User: A glutamate stands out on this target, the middle one of three in a loop that continues into three glycines. The protein is formylmethanofuran dehydrogenase from Candidatus Methanollivieraceae, possibly a single domain of it, and the binder is a nanobody.

Target: MTFDLTIVTYEDRDIFREEDIFSESYIERAAVIELDEEEMKRYGVSEGENILLHNDDGEVVVKVKRSEEEGGGIGYMPRSPWSSILLSEETKGGILGYKHIKVNAKKTNAPVTDLKVLFK

Starting nanobody: QVQLVESGGGLVRTGGSLRLSCAASGSSFRIDMLKWYRQAPGLQREWIATIFNDGFTTYASSVEGRFTGSRENEETVYLYLNNLEPEDTAVYYCEVPDIDRREKYWGQGTQVTVSS

Backbone model:
């Protein structure tokens, strides 16, 4: 089942300050998408499962985490290499497109996208 | 500091319509994302709509097709409530999140009462 999301990115202080971006701890914090519990039920995804996100700019697999933010059709992602692959470089009204990113999403058994792939 | 003020609530019959507004004030503030919530007596606050600065909107299933959000300008957002039902009776709140700081700014609320 494929569904649409609008991703809102945010800066996470611990992720921003991380010195070892190849550590398992970093990846577990950064390679996530946070979804409202009601949305997870609607689309048949659970916390800890992986989803593929894609748009015209890129694609990435991340792990679902339960969001404390309520709101349908929205996922929250920390700013990281995983969210950045989905960004366009457009500037509109002085605002970069990184605040909300349109994607198609689906549940997948694929592993979280390797960080080295994101830097190719 | 951001201050949010909702207005436009009132008493309306079933099937009626209202336009709520949320106006932001504060130095240099610009709304990137604004959420509408409602809270009926004895119930938890419920998210109902999100409006982005480019006009993109999303809705809770309970109001989709009946409620429409729109942006008037950088400081004011509307929520049009159509085909109202008694179950829509609640205090309606706007909220502007600061996602980076994990902070939220709330308005005082505006009462909507739908009579049969």
């Amino acid at each position: 089942m494929t569904f649409d999301l609008t991703i809102v990115t945010y800066e996470d202080r611990d992720i921003f300050r991380e010195e070892d971006i190849f550590s398992e701890s970093y990846i577990e914090r950064a390679a996530v998408i946070e979804l409202d519990e009601e949305e997870m039920k609607r689309y048949g995804v659970s916390e800890g499962e992986n989803i593929l996100l894609h748009n015209d700019d890129g694609e990435v697999v991340v792990k679902v985490k339960r969001s404390e933010e309520e709101g349908g059709g929205i996922g929250y992602m920390p700013r990281s290499p995983w969210s950045s692959i989905l960004l366009s470089e457009e500037t509109k009204g002085g605002i970069l497109g990184y605040k909300h990113i349109k994607v198609n999403a689906k549940k997948t058994n694929a592993p979280v996208t390797d960080l080295k792939v994101l830097f190719k | 500091q951001v201050q949010l003020v909702e207005s436009g609530g009132g008493l309306v019959r079933t099937g009626g319509s209202l336009r709520l507004s949320c106006a932001a004030s504060g130095s240099s503030f610009r709304i990137d994302m604004l959420k509408w919530y409602r809270q009926a007596p004895g119930l938890q606050r419920e998210w109902i709509a999100t409006i982005f600065n480019d006009g993109f909107t999303t809705y809770a299933s309970s109001v989709e097709g009946r409620f429409t959000g729109s942006r008037e300008n950088e400081e004011t957002v509307y929520l049009y409530l159509n085909n109202l039902e008694p179950e829509d009776t609640a205090v309606y709140y706007c909220e502007v999140p600061d996602i980076d700081r994990r902070e939220k700014y709330w308005g005082q609320g505006t009462q909507v009462t739908v009579s049969s």

Where does that glutamate fit?

Reply: It is target Glu69, which pairs with nanobody Lys35 and Lys104, numbering sequentially along each chain. Beside it lie target strands bearing Val8, Tyr10, Ile74 and Tyr76. All structures and binding effects here are computed predictions, not laboratory measurements. Each design makes substitutions in the parent sequence, the best nanobody so far.

User: CDR3 Arg102 forms a salt bridge with target Glu34 and both touches and hydrogen-bonds to Tyr10. What does Arg102→Gly do?

Reply: It is predicted to be damaging, so arginine stays. Glycine makes no lasting contact, and the lost side-chain interactions probably explain the cost.

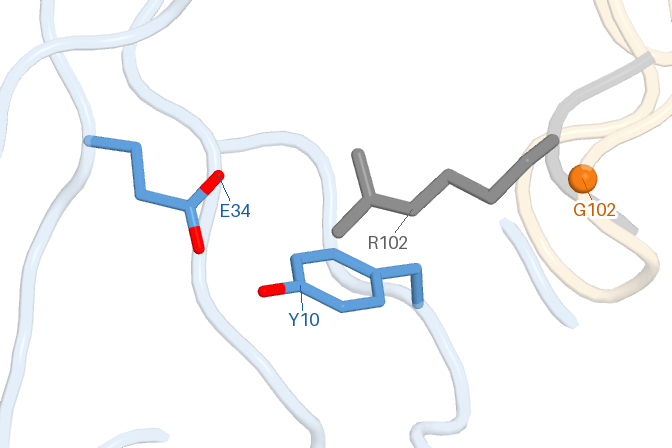
Arg102→Gly near target Tyr10 and Glu34, with the old side chain gray, the new residue orange and target residues blue. The close-ups each come from a single predicted structure, whose polar contacts are dashed; some don't hold up in repeat predictions, and the text doesn't count them.

User: CDR3 Ile99 rests against target Tyr10, Glu69 and Tyr76. What about Ile99→Tyr + Arg102→Met?

Reply: The pair scores level with the parent sequence and is not kept. The nanobody shifts: Tyr99 meets target Val8, Tyr10 and Tyr76 and makes a backbone hydrogen bond with Glu11, while Met102 lies against Tyr10 and Glu11. New packing may offset the lost salt bridge.

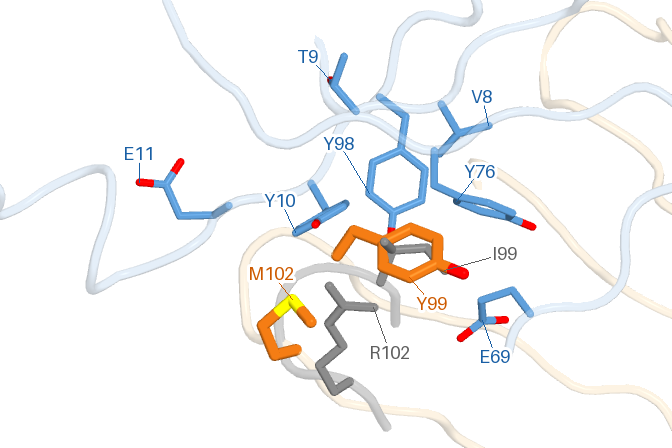
Ile99→Tyr + Arg102→Met near target Val8, Tyr10, Glu11 and Tyr76.

User: CDR3 Asp100 hydrogen-bonds to the target's Glu11 backbone and pairs with its Arg79. And Asp100→Val?

Reply: That brings a large predicted loss and is dropped. No reliable binding arrangement emerges, perhaps because valine's side chain cannot hydrogen-bond.

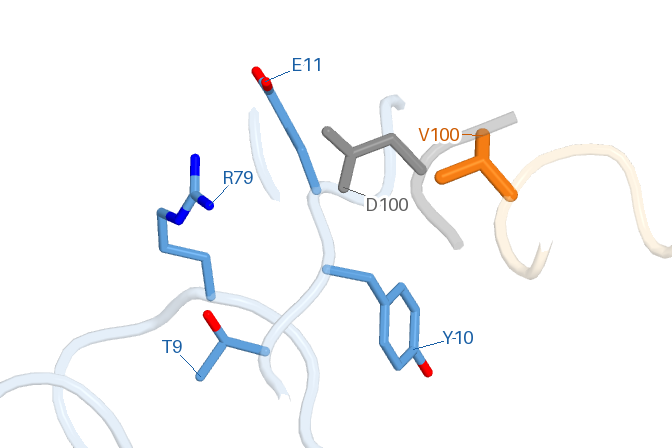
Asp100→Val near target Tyr10, Glu11 and Arg79.

User: CDR1 Arg30 has no persistent target contact, and Ile99 still sits by target Tyr10, Glu69 and Tyr76. How does Arg30→Val + Ile99→Leu fare?

Reply: It is computed to be favorable and becomes the parent sequence. Val30 makes no steady contact either. Leu99 keeps isoleucine's partners and adds target Tyr98, including a backbone hydrogen bond. Leucine may fit better, though this design cannot separate the two substitutions.

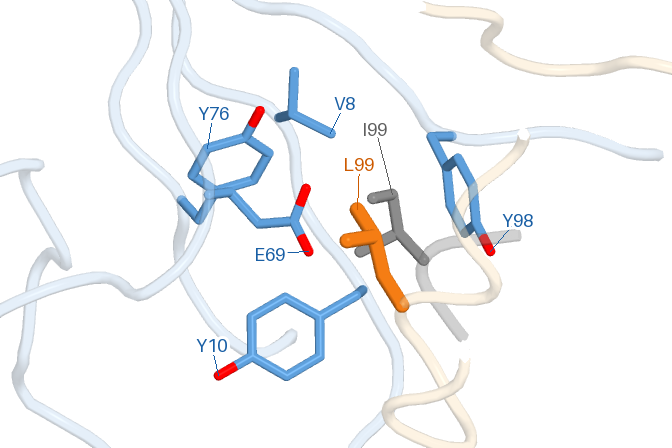
Ile99→Leu among target Tyr10, Glu69, Tyr76 and Tyr98.

User: CDR2 Asp54 lies against target His100 and hydrogen-bonds to it. What happens with Asp54→Asn?

Reply: The design scores below the parent sequence, which stands. Asn54 only grazes the histidine, although nanobody Asp32 now bonds to it. A carboxylate is probably the better partner from position 54.

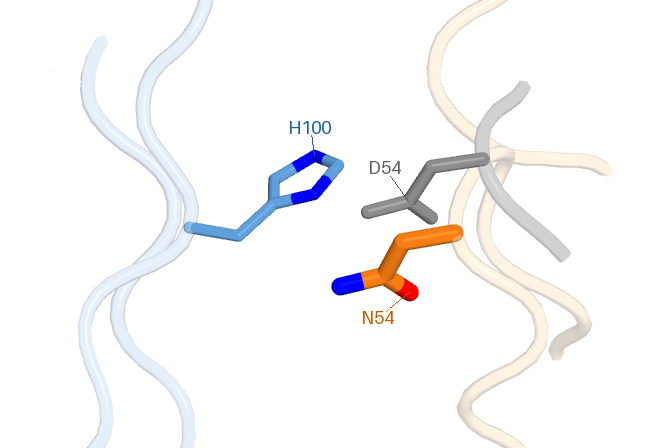
Asp54→Asn beside target His100.

User: In CDR3, Pro97 brushes target Glu69 and Tyr98, and Lys104 forms a salt bridge with Glu69. What of Pro97→Tyr + Lys104→Tyr?

Reply: It is predicted to destabilize the complex severely and is discarded. There is no dependable model of the contacts. Lost charge pairing or crowding by the rings could be responsible, and neither substitution can be singled out.

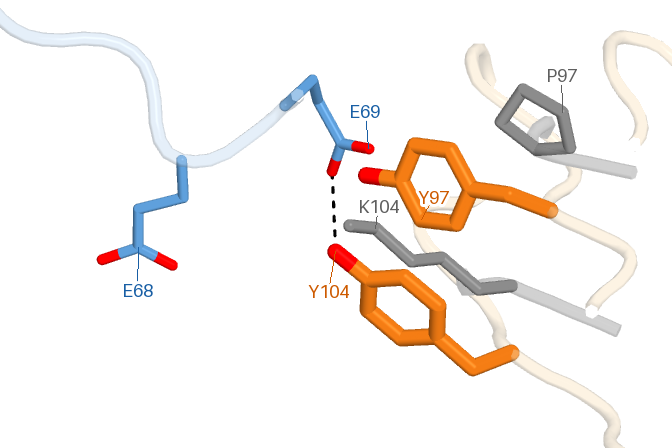
Pro97→Tyr + Lys104→Tyr near target Glu68 and Glu69.

User: CDR2 Phe52 covers target Val8 and Ile74. What does Phe52→Ser do?

Reply: It is predicted to be tolerated, without a gain, so phenylalanine stays. Ser52 just skims target His100, while nanobody Phe56 moves onto target Ile74, possibly compensating for the missing ring.

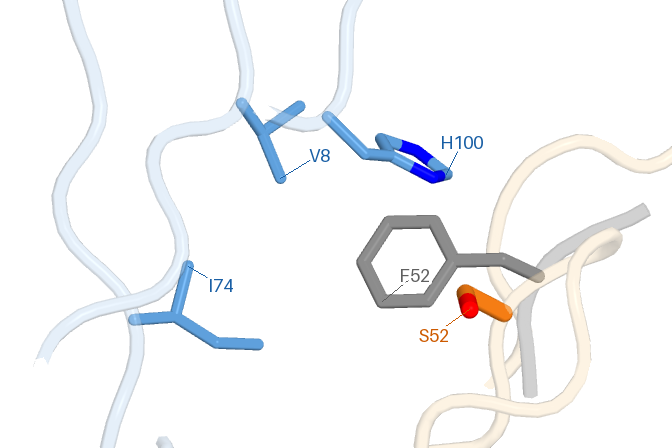
Phe52→Ser near target Val8, Ile74 and His100.

User: Asp100 now bonds to the target's Glu11 backbone while sitting near that residue's negative charge. How about Asp100→Asn?

Reply: The predicted effect is neutral, and aspartate is retained. Asparagine preserves the hydrogen bond and the contact with target Glu11, suggesting that a small polar group matters more here than charge.

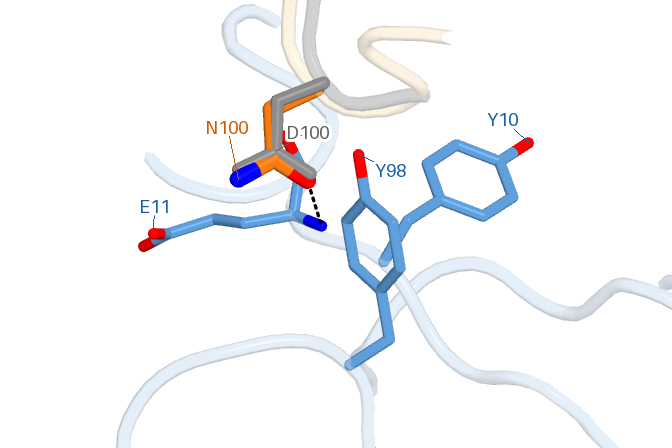
Asp100→Asn near target Tyr10, Glu11 and Tyr98.

User: CDR2 Phe56 touches target Thr6 and His100. And Phe56→Tyr?

Reply: It scores about the same as the parent sequence and is not adopted. Tyrosine hydrogen-bonds to target Thr6 and reaches Lys102, but CDR1 loses contact with target Gly97 and Tyr98, which may cancel the benefit.

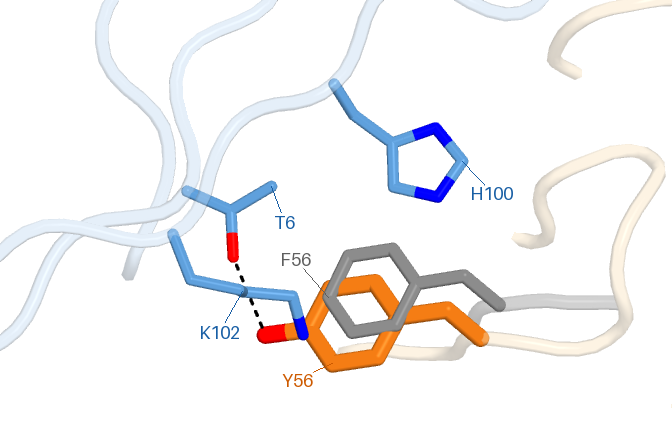
Phe56→Tyr near target Thr6, His100 and Lys102.

User: CDR2 Thr58 hydrogen-bonds to the backbone of target Gly72 and touches Ile74. What does Thr58→Ile give?

Reply: A predicted gain, and it joins the parent sequence. Isoleucine gives up the hydrogen bond but stays against target Ile74, while nanobody Phe52 adds contacts with target Thr6 and His100. A larger nonpolar side chain probably suits this hydrophobic spot.

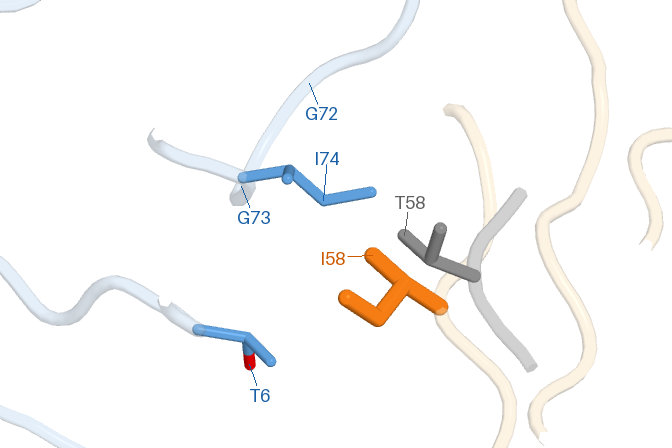
Thr58→Ile near target Thr6, Gly72 and Ile74.

User: CDR1 Lys35 pairs with target Glu69 and hydrogen-bonds to Tyr76 and the Glu70 backbone, while nanobody Asp100 holds the target's Glu11 backbone. What about Lys35→His + Asp100→Lys?

Reply: The combination is computed to be strongly unfavorable and is set aside. His35 retains only a hydrogen bond to target Glu69, and Lys100 trades the backbone bond for a salt bridge with Glu11. That pairing apparently cannot replace what the two positions lose.

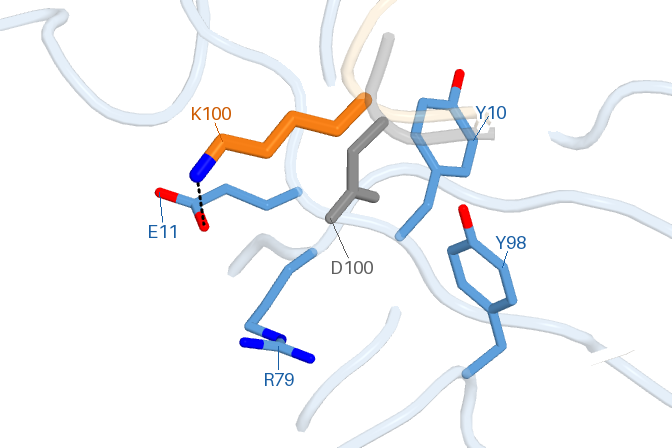
Asp100→Lys near target Tyr10, Glu11 and Arg79.

User: Ile58 rests on target Ile74. How does Ile58→Ser compare?

Reply: It scores below the parent sequence, so isoleucine remains. Serine restores the bond to the target's Gly72 backbone but leaves Ile74. Taken with threonine, this suggests that nonpolar bulk is worth more here than that bond.

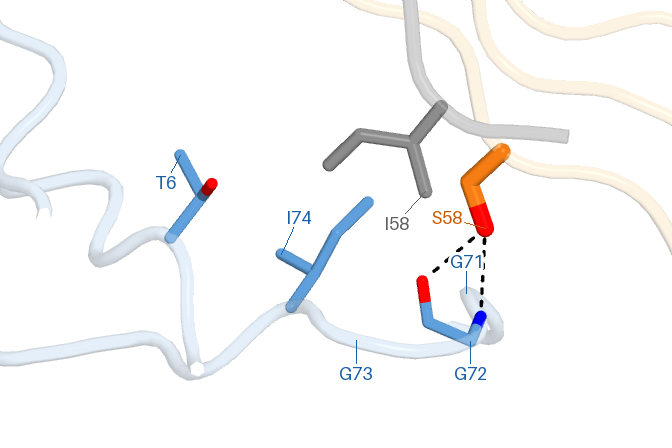
Ile58→Ser near target Gly72 and Ile74.

User: CDR1 Asp32 lies against target Tyr98. What does Asp32→Ile do?

Reply: It is predicted to be advantageous and is carried forward. Isoleucine touches the same tyrosine, and nanobody Lys104 gains a hydrogen bond to the target's Glu68 backbone. An aromatic ring plausibly prefers a hydrocarbon neighbor to a carboxylate.

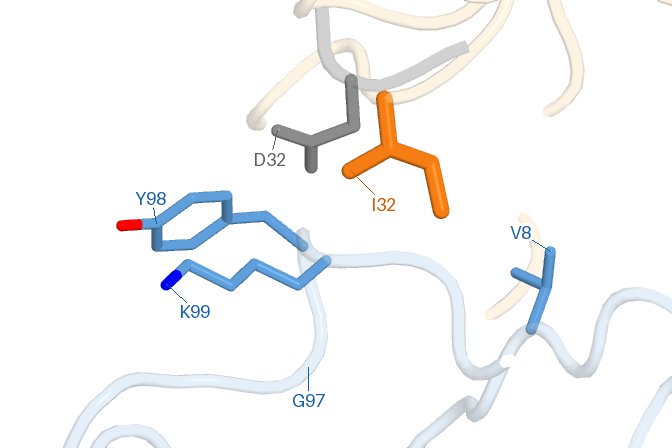
Asp32→Ile near target Gly97, Tyr98 and Lys99.

User: Asp100 still bonds to the backbone of target Glu11. What follows from Asp100→Leu?

Reply: A large predicted loss, leaving the parent sequence unchanged. Leucine hardly reaches target Glu11, and nanobody Lys35 loses its salt bridge to target Glu69. As with valine, removing the backbone hydrogen bond seems to unsettle the wider interface.

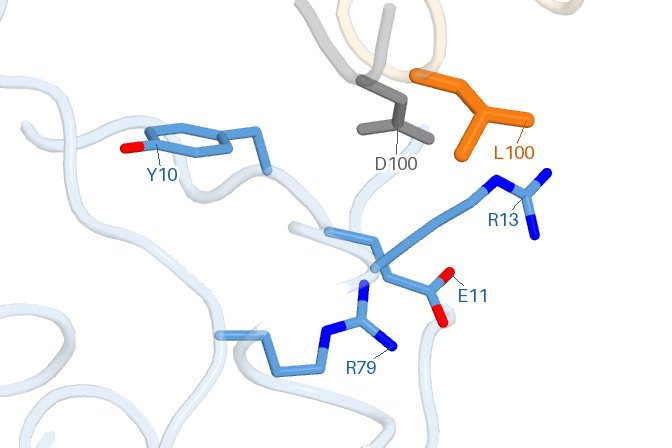
Asp100→Leu near target Tyr10, Glu11 and Arg79.

User: Leu99 contacts target Tyr10, Glu69 and Tyr76. What about Leu99→Ile?

Reply: The reversal is computed to be unfavorable, so leucine stays. Isoleucine touches target Val8 and Tyr10 instead, and the salt bridge from nanobody Lys35 to target Glu69 disappears. Branching nearer the backbone may fit less well, which supports a role for leucine in the earlier paired gain.

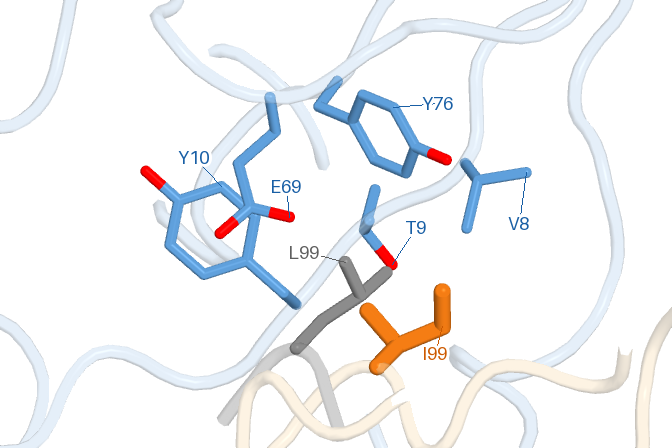
Leu99→Ile among target Val8, Tyr10, Glu69 and Tyr76.

User: Lys35 still links target Glu69, Glu70 and Tyr76. What does Lys35→His do alone?

Reply: It is predicted to destabilize the complex and is not kept. Histidine makes only glancing contact with target Ile74 and Tyr76. Shorter and mostly uncharged, it probably cannot reproduce lysine's network.

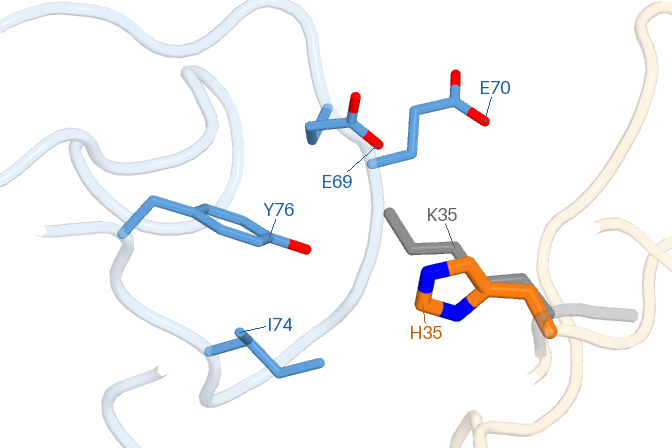
Lys35→His near target Glu69, Glu70, Ile74 and Tyr76.

User: Pro97 lightly touches target Glu69. And Pro97→Asn?

Reply: It is predicted to be tolerated, with no clear gain, and proline stays. Asparagine hydrogen-bonds to target Glu69, but nanobody Leu99 loses that glutamate and Lys104 loses the target's Glu68 backbone, perhaps an even trade.

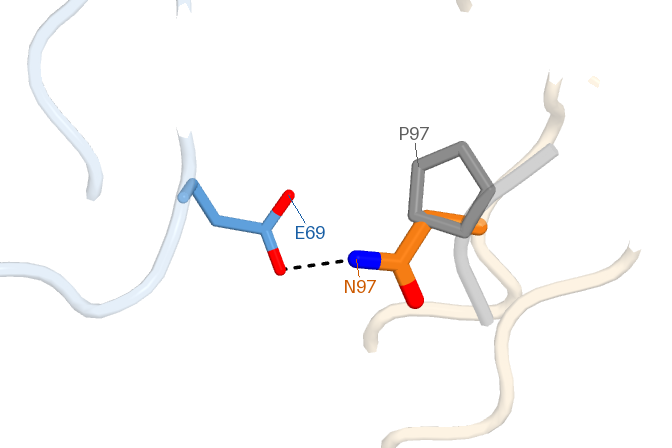
Pro97→Asn beside target Glu69.

User: Which design is best overall?

Reply: The one carrying Arg30→Val + Asp32→Ile + Thr58→Ile + Ile99→Leu. It scores far above the starting nanobody, with a confidently predicted interface.

Final nanobody: QVQLVESGGGLVRTGGSLRLSCAASGSSFVIIMLKWYRQAPGLQREWIATIFNDGFTIYASSVEGRFTGSRENEETVYLYLNNLEPEDTAVYYCEVPDLDRREKYWGQGTQVTVSS

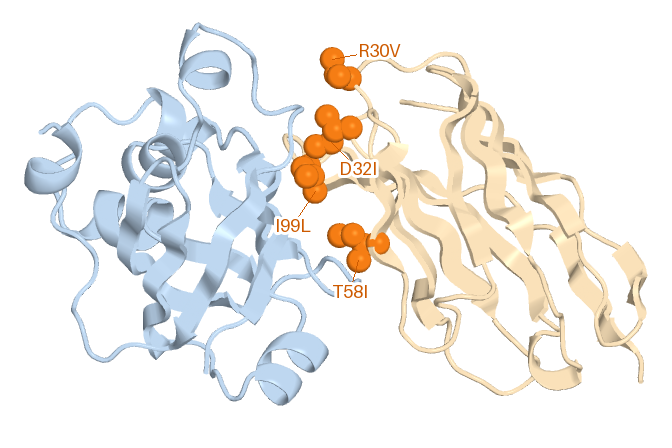
The final complex, with the target pale blue, the nanobody pale orange and side chains that differ from the start as orange spheres.

User: What does this target want from a binder?

Reply: The predictions favor polar anchors combined with well-fitted aliphatic side chains. The anchors are nanobody Lys35 at target Glu69, Asp54 at target His100, and aspartate or asparagine at nanobody position 100 to bond with the target's Glu11 backbone. Arginine is preferred to glycine at nanobody position 102, and pairs with target Asp12 in the final model. Nanobody Lys104 also meets target Glu69, though its contribution is not isolated.

For packing, they favor nanobody Ile32 against target Tyr98, Ile58 against target Ile74, and Leu99 among target Tyr10, Glu69 and Tyr76. Nanobody positions 52, 56 and 97 each allow some variation.

In the nanobody, they argue against valine or leucine at 100, histidine at 35, asparagine at 54, serine at 58, isoleucine at 99, and tyrosines together at 97 and 104.